Reading a nanobody interface on ribosomal protein L25

The starting design is a nanobody that sits against a helix and the neighboring strands and loops of 50S ribosomal protein L25 from Staphylococcus aureus. All structures and outcomes here are predicted by computer, and none comes from an experiment.

Target sequence: MASLKSIIRQGKQTRSDLKQLRKSGKVPAVVYGYGTKNVSVKVDEVEFIKVIREVGRNGVIELGVGSKTIKVMVADYQFDPLKNQITHIDFLAINMSEDVLLKYQFN

Starting nanobody: EVQLVESGGGTVQPGGSLRLSCEVSGTTFIIYVMGWDRQAPGKQRELVATIIGDDSIYYADSVKGRFAISRDKDKNTVYLEMNNLKPEDTAVYYCDVILVTPGGRFLPPSWGQGTQVTVSS

Backbone model:
């Protein structure tokens, strides 16, 4: 299990705002699911890749959101093959009991 | 079947230089991430340097200013220029990649077998 910090994105973001985030090395993301409201965040691309290298695509991540830590998995992401770049990440908040079930289901 | 072949390791004195190479073959998928980890005896593997996408380059603080990573997309090869080497740089260096399928899925990271770098007087 690996840790990843995030910064909450507040307010409305234009396409230009999101392009600037990506140019600065951040990836826009959303957190939803067990025990969470839909929260828009951003994560550092390098730190996200380090986490994926450690735990894999289906691993559990301890995501820092504000003052809280939420256990999540990568539910989805978008990739732009022309820019060779991740453009968005969906984090699914999970119950640890469901973690055990998900591992067995994905064998 | 992706294969990663590291080369360029060896033994040098402190202050010396080495250039590591890693050629990636056996795949037509997009090579999204290329990088170098290292593992010293009795220590955890650590990220040394990585290229993400085409031009996002990151270094560990311990090597910043001394190491330079680059890639040649035509040869599917990543390089690590290591300058001003210190005994603390002694480790097995592993090339790694993250591939993306045509459908946009990330595959698990792939690593090579490693190349030994030893810095000793």
């Amino acid at each position: 299990m690996a840790s990843l910090k995030s910064i909450i994105r507040q307010g409305k973001q234009t396409r230009s705002d999101l392009k600037q985030l990506r140019k600065s090395g951040k990836v826009p993301a959303v957190v939803y699911g067990y025990g969470t409201k839909n929260v828009s965040v951003k994560v550092d691309e390098v730190e996200f890749i380090k986490v994926i290298r450690e735990v894999g695509r289906n691993g559990v991540i301890e995501l820092g959101v504000g003052s809280k830590t939420i256990k999540v998995m990568v539910a989805d992401y978008q990739f732009d093959p022309l820019k060779n770049q991740i453009t968005h990440i969906d984090f699914l908040a999970i119950n640890m009991s469901e973690d055990v079930l998900l591992k067995y289901q994905f064998n | 079947e992706v294969q990663l072949v590291e080369s360029g390791g060896g033994t040098v004195q402190p202050g010396g230089s080495l250039r590591l190479s890693c050629e990636v073959s056996g795949t037509t998928f997009i090579i999204y991430v290329m990088g170098w980890d290292r593992q010293a005896p009795g220590k955890q593997r650590e990220l040394v340097a990585t290229i993400i996408g085409d031009d996002s380059i990151y270094y560990a603080d311990s090597v910043k200013g001394r190491f330079a990573i680059s890639r040649d997309k035509d040869k599917n090869t990543v390089y690590l220029e290591m300058n001003n080497l210190k005994p603390e740089d002694t480790a097995v260096y592993y090339c790694d990649v993250i591939l993306v399928t045509p459908g946009g899925r990330f595959l698990p990271p792939s690593w090579g077998q490693g190349t030994q770098v030893t810095v000793s007087s």

Residues are numbered sequentially along each chain, without an antibody numbering scheme. From CDR1, the binder's I30, Y32 and V33 cover target residues including I49, F79 and P81. From CDR2, I52 and Y58 lean on the target's helix, and D54 hydrogen bonds to its N84. CDR3 places V100 and F106 against the target's strands. The binder's D96 and framework D37 form salt bridges with target R53, while framework L47 touches target K50.

Each trial alters the parent sequence, meaning the top design at that point. Mutations always refer to the binder.

In trial 1, what does F106L do? This CDR3 phenylalanine touches target Y77, F79 and I86, and has a backbone hydrogen bond to Y77.

Result: The variant scores above the start and becomes the parent sequence. Leucine keeps the hydrogen bond and the contacts with Y77 and I86, but lets go of F79. A smaller hydrophobic side chain may simply fit more comfortably.

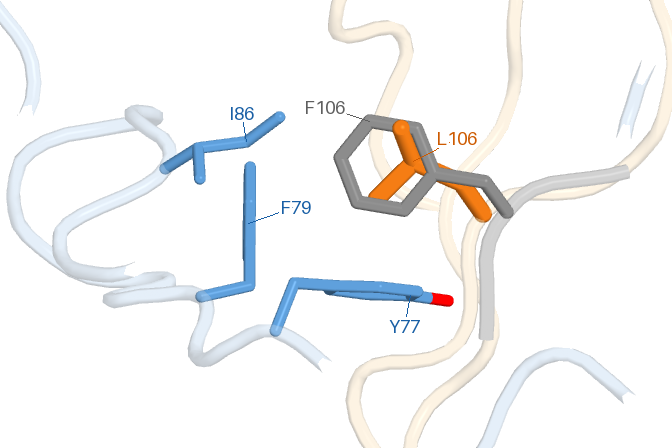
F106L beside target Y77, F79 and I86, with the old side chain gray, the new one orange and target residues blue. In every panel, a dashed line is a polar contact in that particular model; the text counts only contacts that most of the models share.

Trial 2 pairs I30D with L106F. What happens when CDR1's I30, which rests on target F79 and P81, turns acidic, and L106, beside target Y77 and I86, reverts to phenylalanine?

Result: The pair scores far below the parent sequence, and the model cannot place the binder reliably. The reversion undoes a gain, but the starting design docks with F106, so suspicion also falls on I30D. A charge is probably unwelcome against that nonpolar patch.

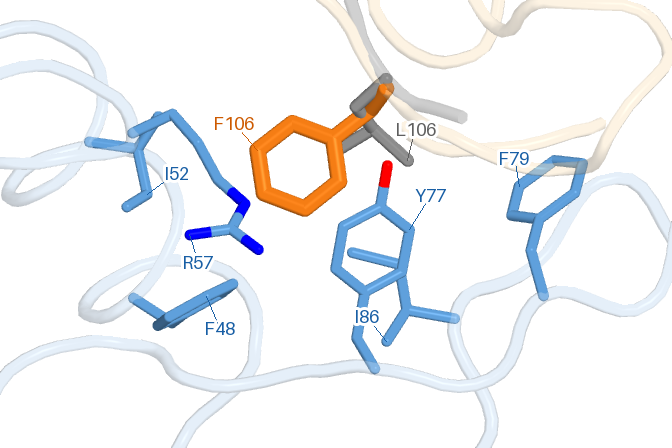
L106F among target F48, I52, R57, Y77, F79 and I86.

Trial 3 tries G104L in CDR3. How does a leucine fare where glycine only grazes target Y77 and F79?

Result: The mutation is predicted to boost binding and is carried forward. L104 lies against target F79 and P81. Its neighbor R105 now forms a salt bridge with target D76, rests on Y77 and hydrogen bonds to the Y77 backbone, although L106 loses target I86. Leucine likely covers spare hydrophobic surface and helps position the loop.

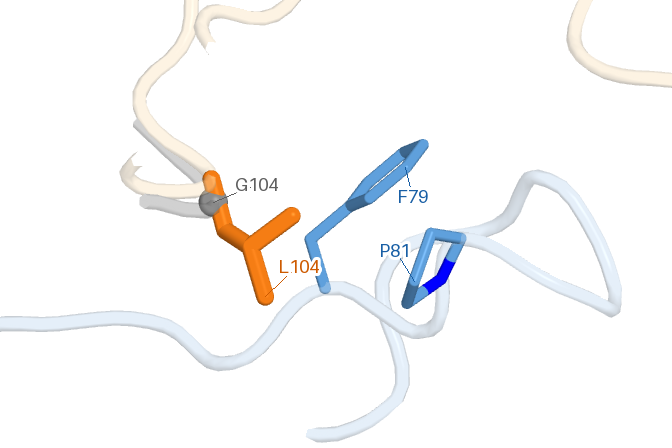
G104L with target F79 and P81.

What comes of Y58R together with L104V in trial 4? In the parent sequence, Y58 of CDR2 lies on target V46 and K50, and L104 covers target F79 and P81.

Result: Together they are predicted to destabilize the complex sharply. R58 keeps V46 and trades K50 for a salt bridge with target D44. V104 reaches only F79, and R105 loses its hold on target Y77. Valine may be too short to support the loop, but this trial cannot separate the two mutations.

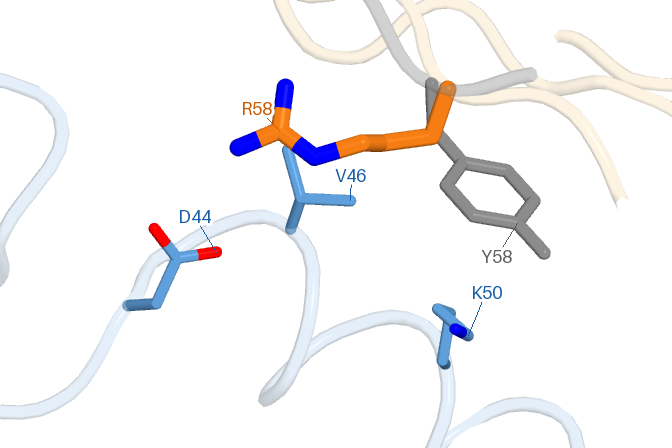
Y58R with target D44, V46 and K50.

Trial 5 makes I98M. What follows when this CDR3 isoleucine, which just brushes target I49 and R53, becomes a longer, more flexible methionine?

Result: The variant scores about level with the parent sequence, so I98 stays. Methionine does lie against target R53, but an added contact need not bring a gain.

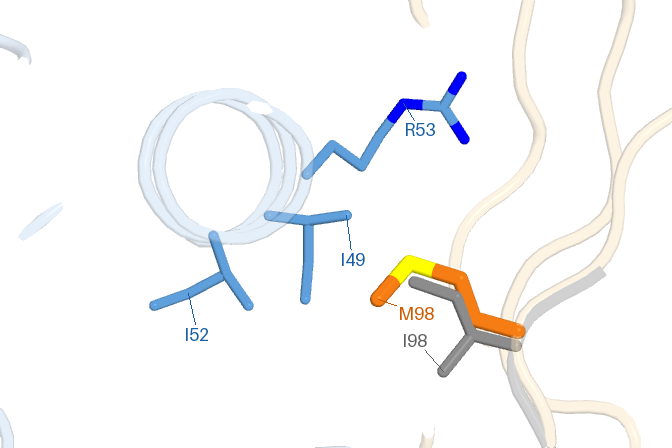
I98M near target I49, I52 and R53.

In trial 6, what is the effect of L106G? The leucine meets target Y77 through both its side chain and a backbone hydrogen bond.

Result: L106G is predicted to diminish binding greatly. A backbone hydrogen bond survives, but the side-chain packing goes and the binder shifts. Its L47 and T50 meet target R53, while I30, Y32 and I52 lose target P81, N84 and E45, respectively. Glycine probably leaves a gap and makes the loop more mobile.

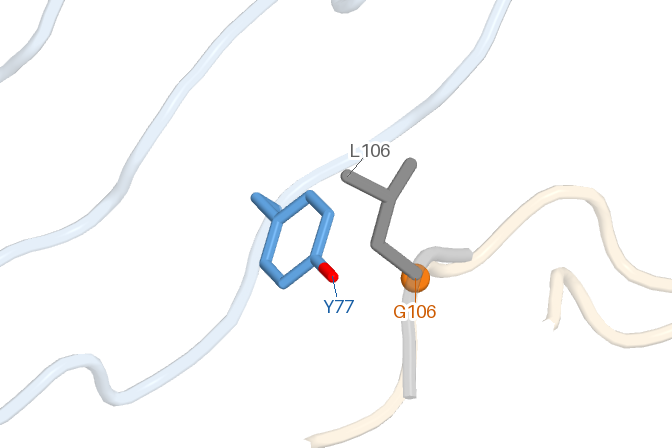
L106G by target Y77, with the old binder laid onto the new pose.

Trial 7 introduces Y58K. How does lysine compare with the tyrosine that spans V46 and K50 on the target's helix?

Result: It scores far below the parent sequence. K58 touches only V46, and a new contact between binder P109 and target R53 does not compensate. Lysine seems to give up the ring's packing without finding a charged partner in exchange.

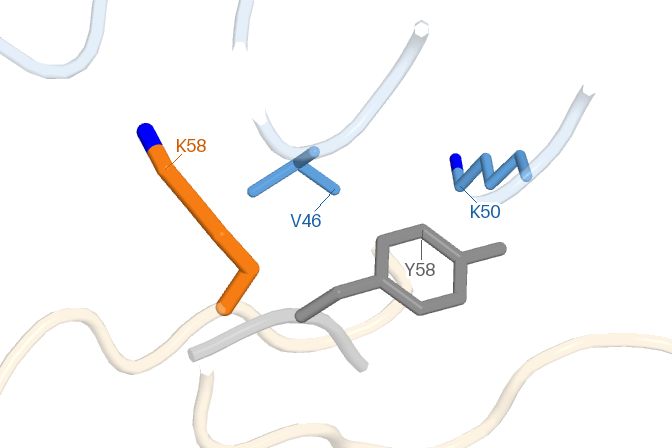
Y58K with target V46 and K50.

Trial 8 turns to CDR1 with Y32L. The tyrosine hydrogen bonds to target E45 and nestles among I49, F79, N84, Q85 and I86. What does leucine do in its place?

Result: The complex is predicted to be strongly destabilized. L32 retains only N84 and I86. Binder S56 picks up a hydrogen bond to E45 and P109 meets target R53, but D54, Y58 and R105 all lose interactions. Tyrosine appears to tie the target's helix to its strands, and leucine lacks both the reach and the hydroxyl.

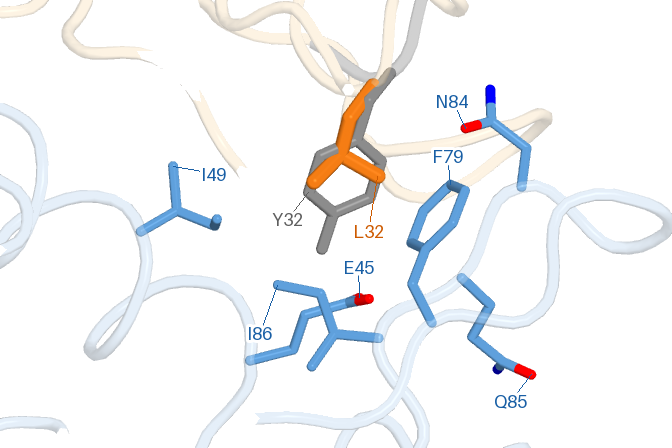
Y32L among target E45, I49, F79, N84, Q85 and I86.

What about I30Q in trial 9? It puts a polar, uncharged side chain where isoleucine touches target F79 and P81.

Result: Predicted binding is essentially unchanged, and I30 is retained. Q30 stays against P81 and hydrogen bonds to its backbone and to target N84, while binder L106 picks up F79. The new bonds plausibly offset the lost packing, so this position can accept some polarity.

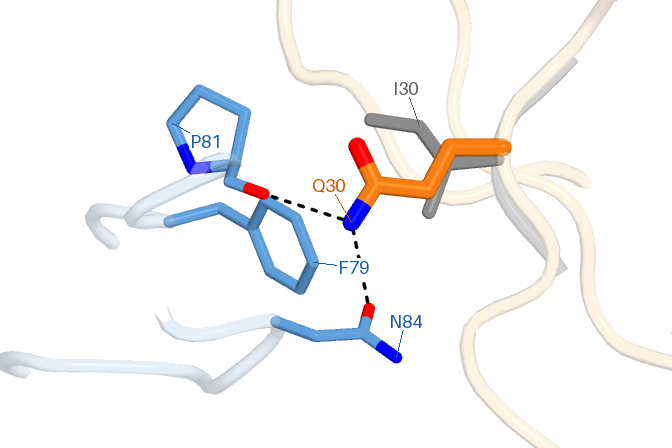
I30Q with target F79, P81 and N84.

Trial 10 tests D54S in CDR2. What happens when the aspartate that hydrogen bonds to target N84 shrinks to serine?

Result: The two designs score about the same, and the parent sequence stands. S54 only skims target K83 and N84. The lost bond may be worth little, as is common where water can supply a substitute.

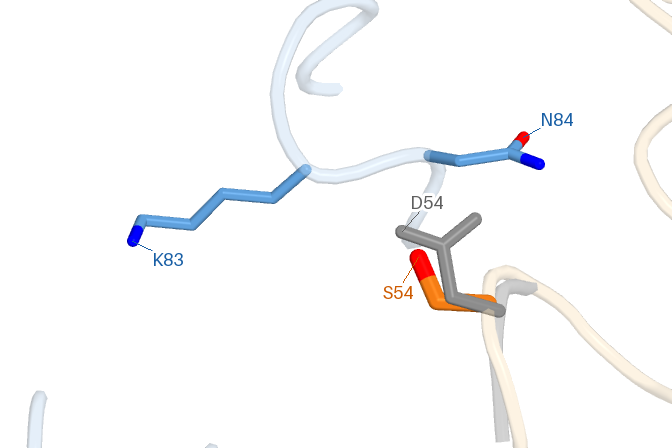
D54S near target K83 and N84.

Trial 11 combines I52V and S56L in CDR2. The binder's I52 rests on target E45, V46 and I49, while S56 hardly reaches E45 and V46. How does shrinking one and enlarging the other turn out?

Result: The pair is predicted to stabilize the complex, and both mutations enter the parent sequence. V52 keeps the isoleucine's partners, and L56 settles against target G25, E45 and V46. Wider coverage of the helix is a plausible reason, though neither mutation is tested alone.

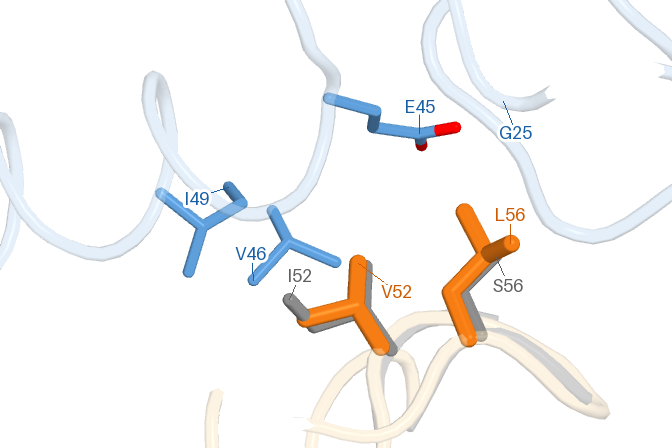
I52V and S56L with target G25, E45, V46 and I49.

In trial 12, how does Y32S fare? Serine offers a hydroxyl but no ring, where tyrosine bonds to target E45 and contacts I49, F79, N84 and I86.

Result: The variant falls far below the parent sequence, with no dependable binding pose. A hydroxyl so close to the backbone presumably cannot stand in for tyrosine's, and the space the ring fills would be left empty.

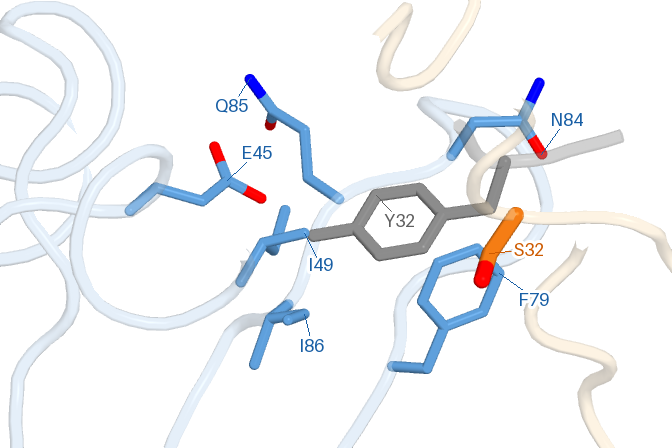
Y32S with target E45, I49, F79, N84, Q85 and I86.

Trial 13 makes L106W. What does the largest side chain do where leucine lies against target Y77 and bonds to it through the backbone?

Result: Tryptophan is predicted to diminish binding and is set aside. It keeps the hydrogen bond and touches the target's F48, I52, R57, Y77 and I86, so the contacts alone do not explain the drop. With phenylalanine and glycine also trailing leucine, the site seems to favor a medium-sized aliphatic group.

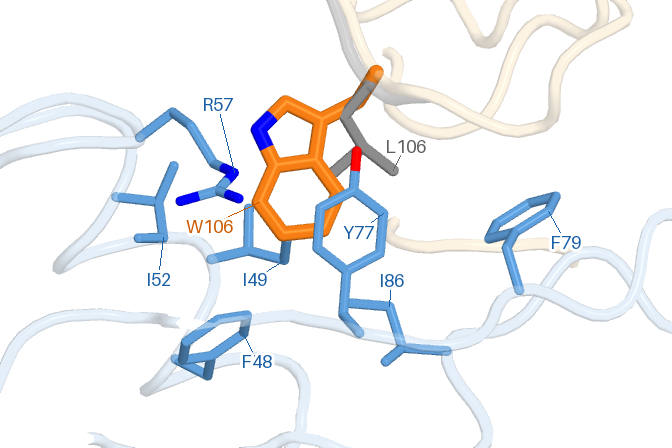
L106W among target F48, I49, I52, R57, Y77, F79 and I86.

What does G53S bring in trial 14? This CDR2 glycine makes only glancing contact with target N84.

Result: It scores below the parent sequence. S53 finds no lasting partner. Y32 gains a backbone hydrogen bond to target N84, but the binder's V52 comes away from target E45, V46 and I49. Glycine may permit a loop shape that holds its neighbor against the helix.

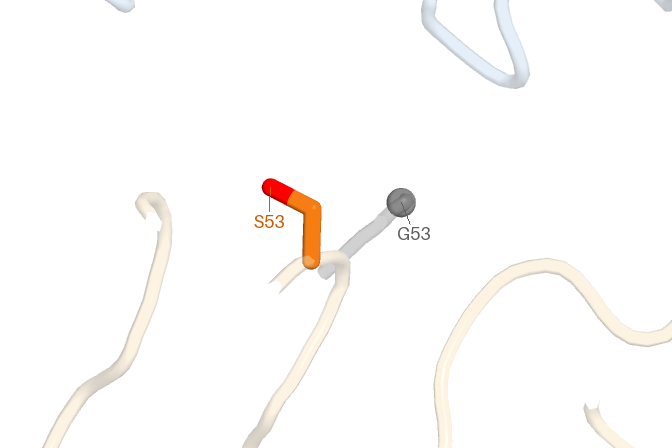
G53S, with the old binder laid onto the new pose and no target residue near enough to draw.

Trial 15 lengthens an acid in CDR3 with D96E. What changes, given that the aspartate forms a salt bridge with target R53?

Result: Predicted binding holds steady, and D96 remains. Glutamate preserves the salt bridge, and binder L47 also comes to touch R53. The long, flexible arginine can probably adapt to either acid.

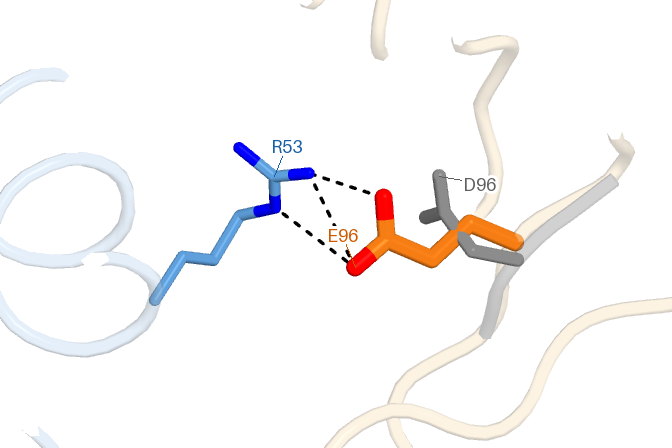
D96E with target R53.

Trial 16 applies Y58R by itself. How does it fare in the current parent sequence, where tyrosine still lies on target V46 and K50?

Result: It scores on a par with the parent sequence, which keeps Y58. Arginine holds V46 and forms the salt bridge with target D44 that lysine lacks, perhaps repaying the lost K50 contact. This points toward L104V as the trouble in trial 4, though CDR2 has changed since then.

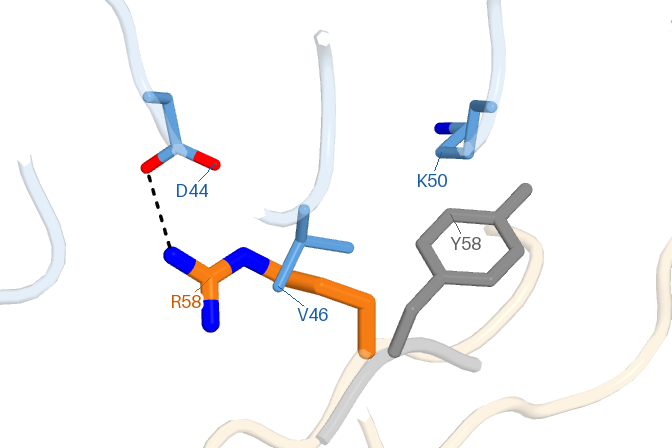
Y58R alongside target D44, V46 and K50.

What do F29S and L56I do in trial 17? F29 in CDR1 has no consistent contact with the target, whereas L56 covers target G25, E45 and V46.

Result: The pair is predicted to destabilize the complex. S29 also stays off the target, and I56 keeps only V46, although Y32 gains target Q85. Isoleucine branches closer to the backbone and may reach less far, but losing F29 could also unsettle CDR1 from within.

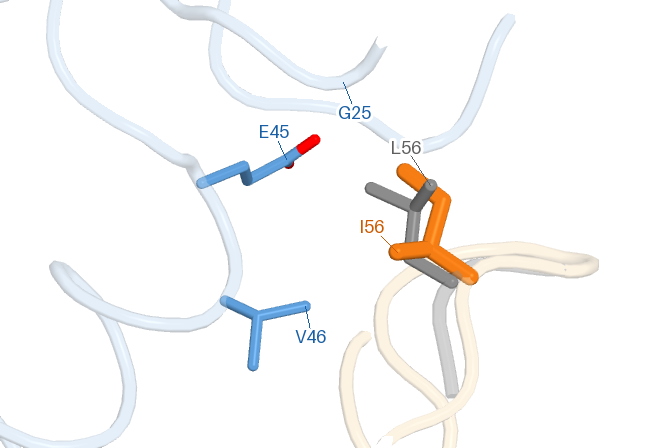
L56I with target G25, E45 and V46.

Trial 18 joins Y32I with D96A. Y32 bonds to target E45 amid I49, F79, N84 and I86, and D96 pairs with target R53. What happens with nonpolar residues at both positions?

Result: The variant scores far below the parent sequence, and its placement on the target is uncertain. The earlier Y32 mutations suggest that losing tyrosine could suffice, so the cost of removing the acid remains unknown.

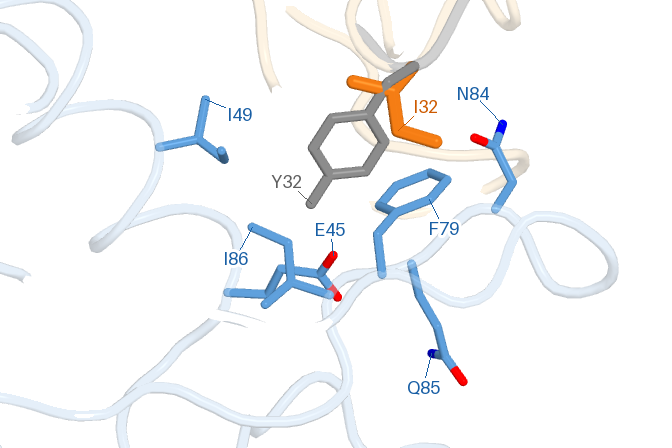
Y32I with target E45, I49, F79, N84, Q85 and I86, the variant laid onto the earlier design's pose.

In trial 19, what is the effect of G53R with R105Q? The glycine sits at the fringe of target N84, while R105 pairs with target D76 and both touches and hydrogen bonds to Y77.

Result: These mutations are predicted to diminish binding. The binder's new R53 forms a salt bridge with target E45 and bonds to the backbone of N84. Y32 and V52 also gain backbone bonds to N84, and I98 meets the target's R53. However, V52 leaves the helix, as it does with G53S, and Q105 has only a hydrogen bond to Y77. Either loss could outweigh the gains.

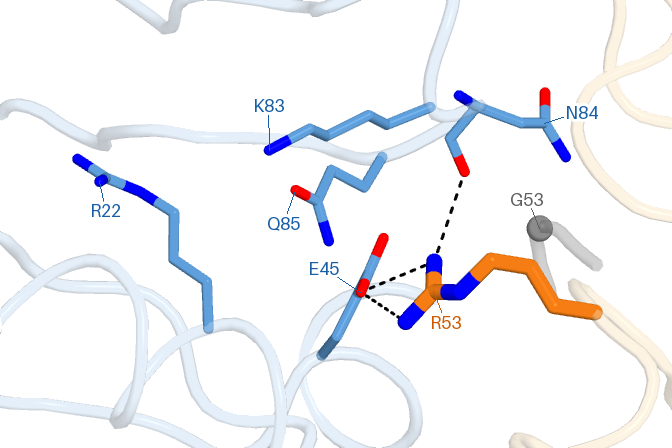
G53R with target R22, E45, K83, N84 and Q85.

The best design overall is the one from trial 11. It carries I52V, S56L, G104L and F106L, scores far above the start and has a confidently predicted interface.

Final nanobody: EVQLVESGGGTVQPGGSLRLSCEVSGTTFIIYVMGWDRQAPGKQRELVATIVGDDLIYYADSVKGRFAISRDKDKNTVYLEMNNLKPEDTAVYYCDVILVTPGLRLLPPSWGQGTQVTVSS

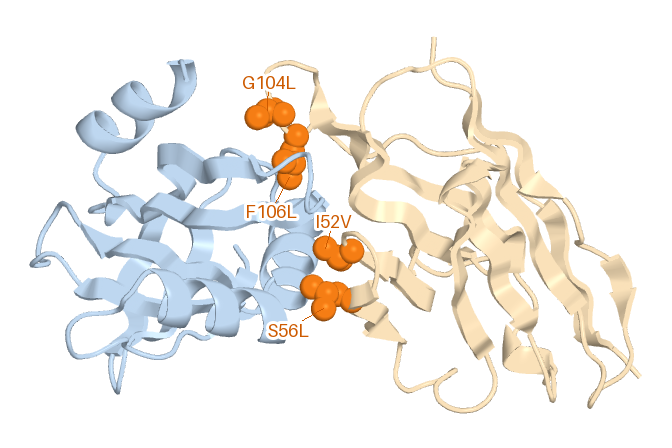
The whole final complex, with the target pale blue, the binder pale orange and side chains that differ from the start as orange spheres.

For this target, the predictions favor a tyrosine at binder position 32, bonding to target E45 and lying among I49, F79, N84 and I86. Around it they favor moderate hydrophobic side chains: V52 with L56 on the target's helix, L104 over target F79 and P81, and L106 against target Y77. Glycine at binder position 53 appears to keep V52 seated.

The favored designs also match the target's charges, with binder R105 facing D76 and acids at binder positions 37 and 96 facing R53, although the value of these pairs is not isolated. There is latitude for glutamine at binder position 30, serine at 54, arginine at 58, glutamate at 96 and methionine at 98, none with a clear gain.

The predictions argue against replacing Y32, putting glycine or an aromatic residue at 106, using lysine at 58 or adding a side chain at 53. Aspartate at 30 and valine at 104 are suspect too, though each appears only in a pair. New contacts help most when they leave the existing packing in place.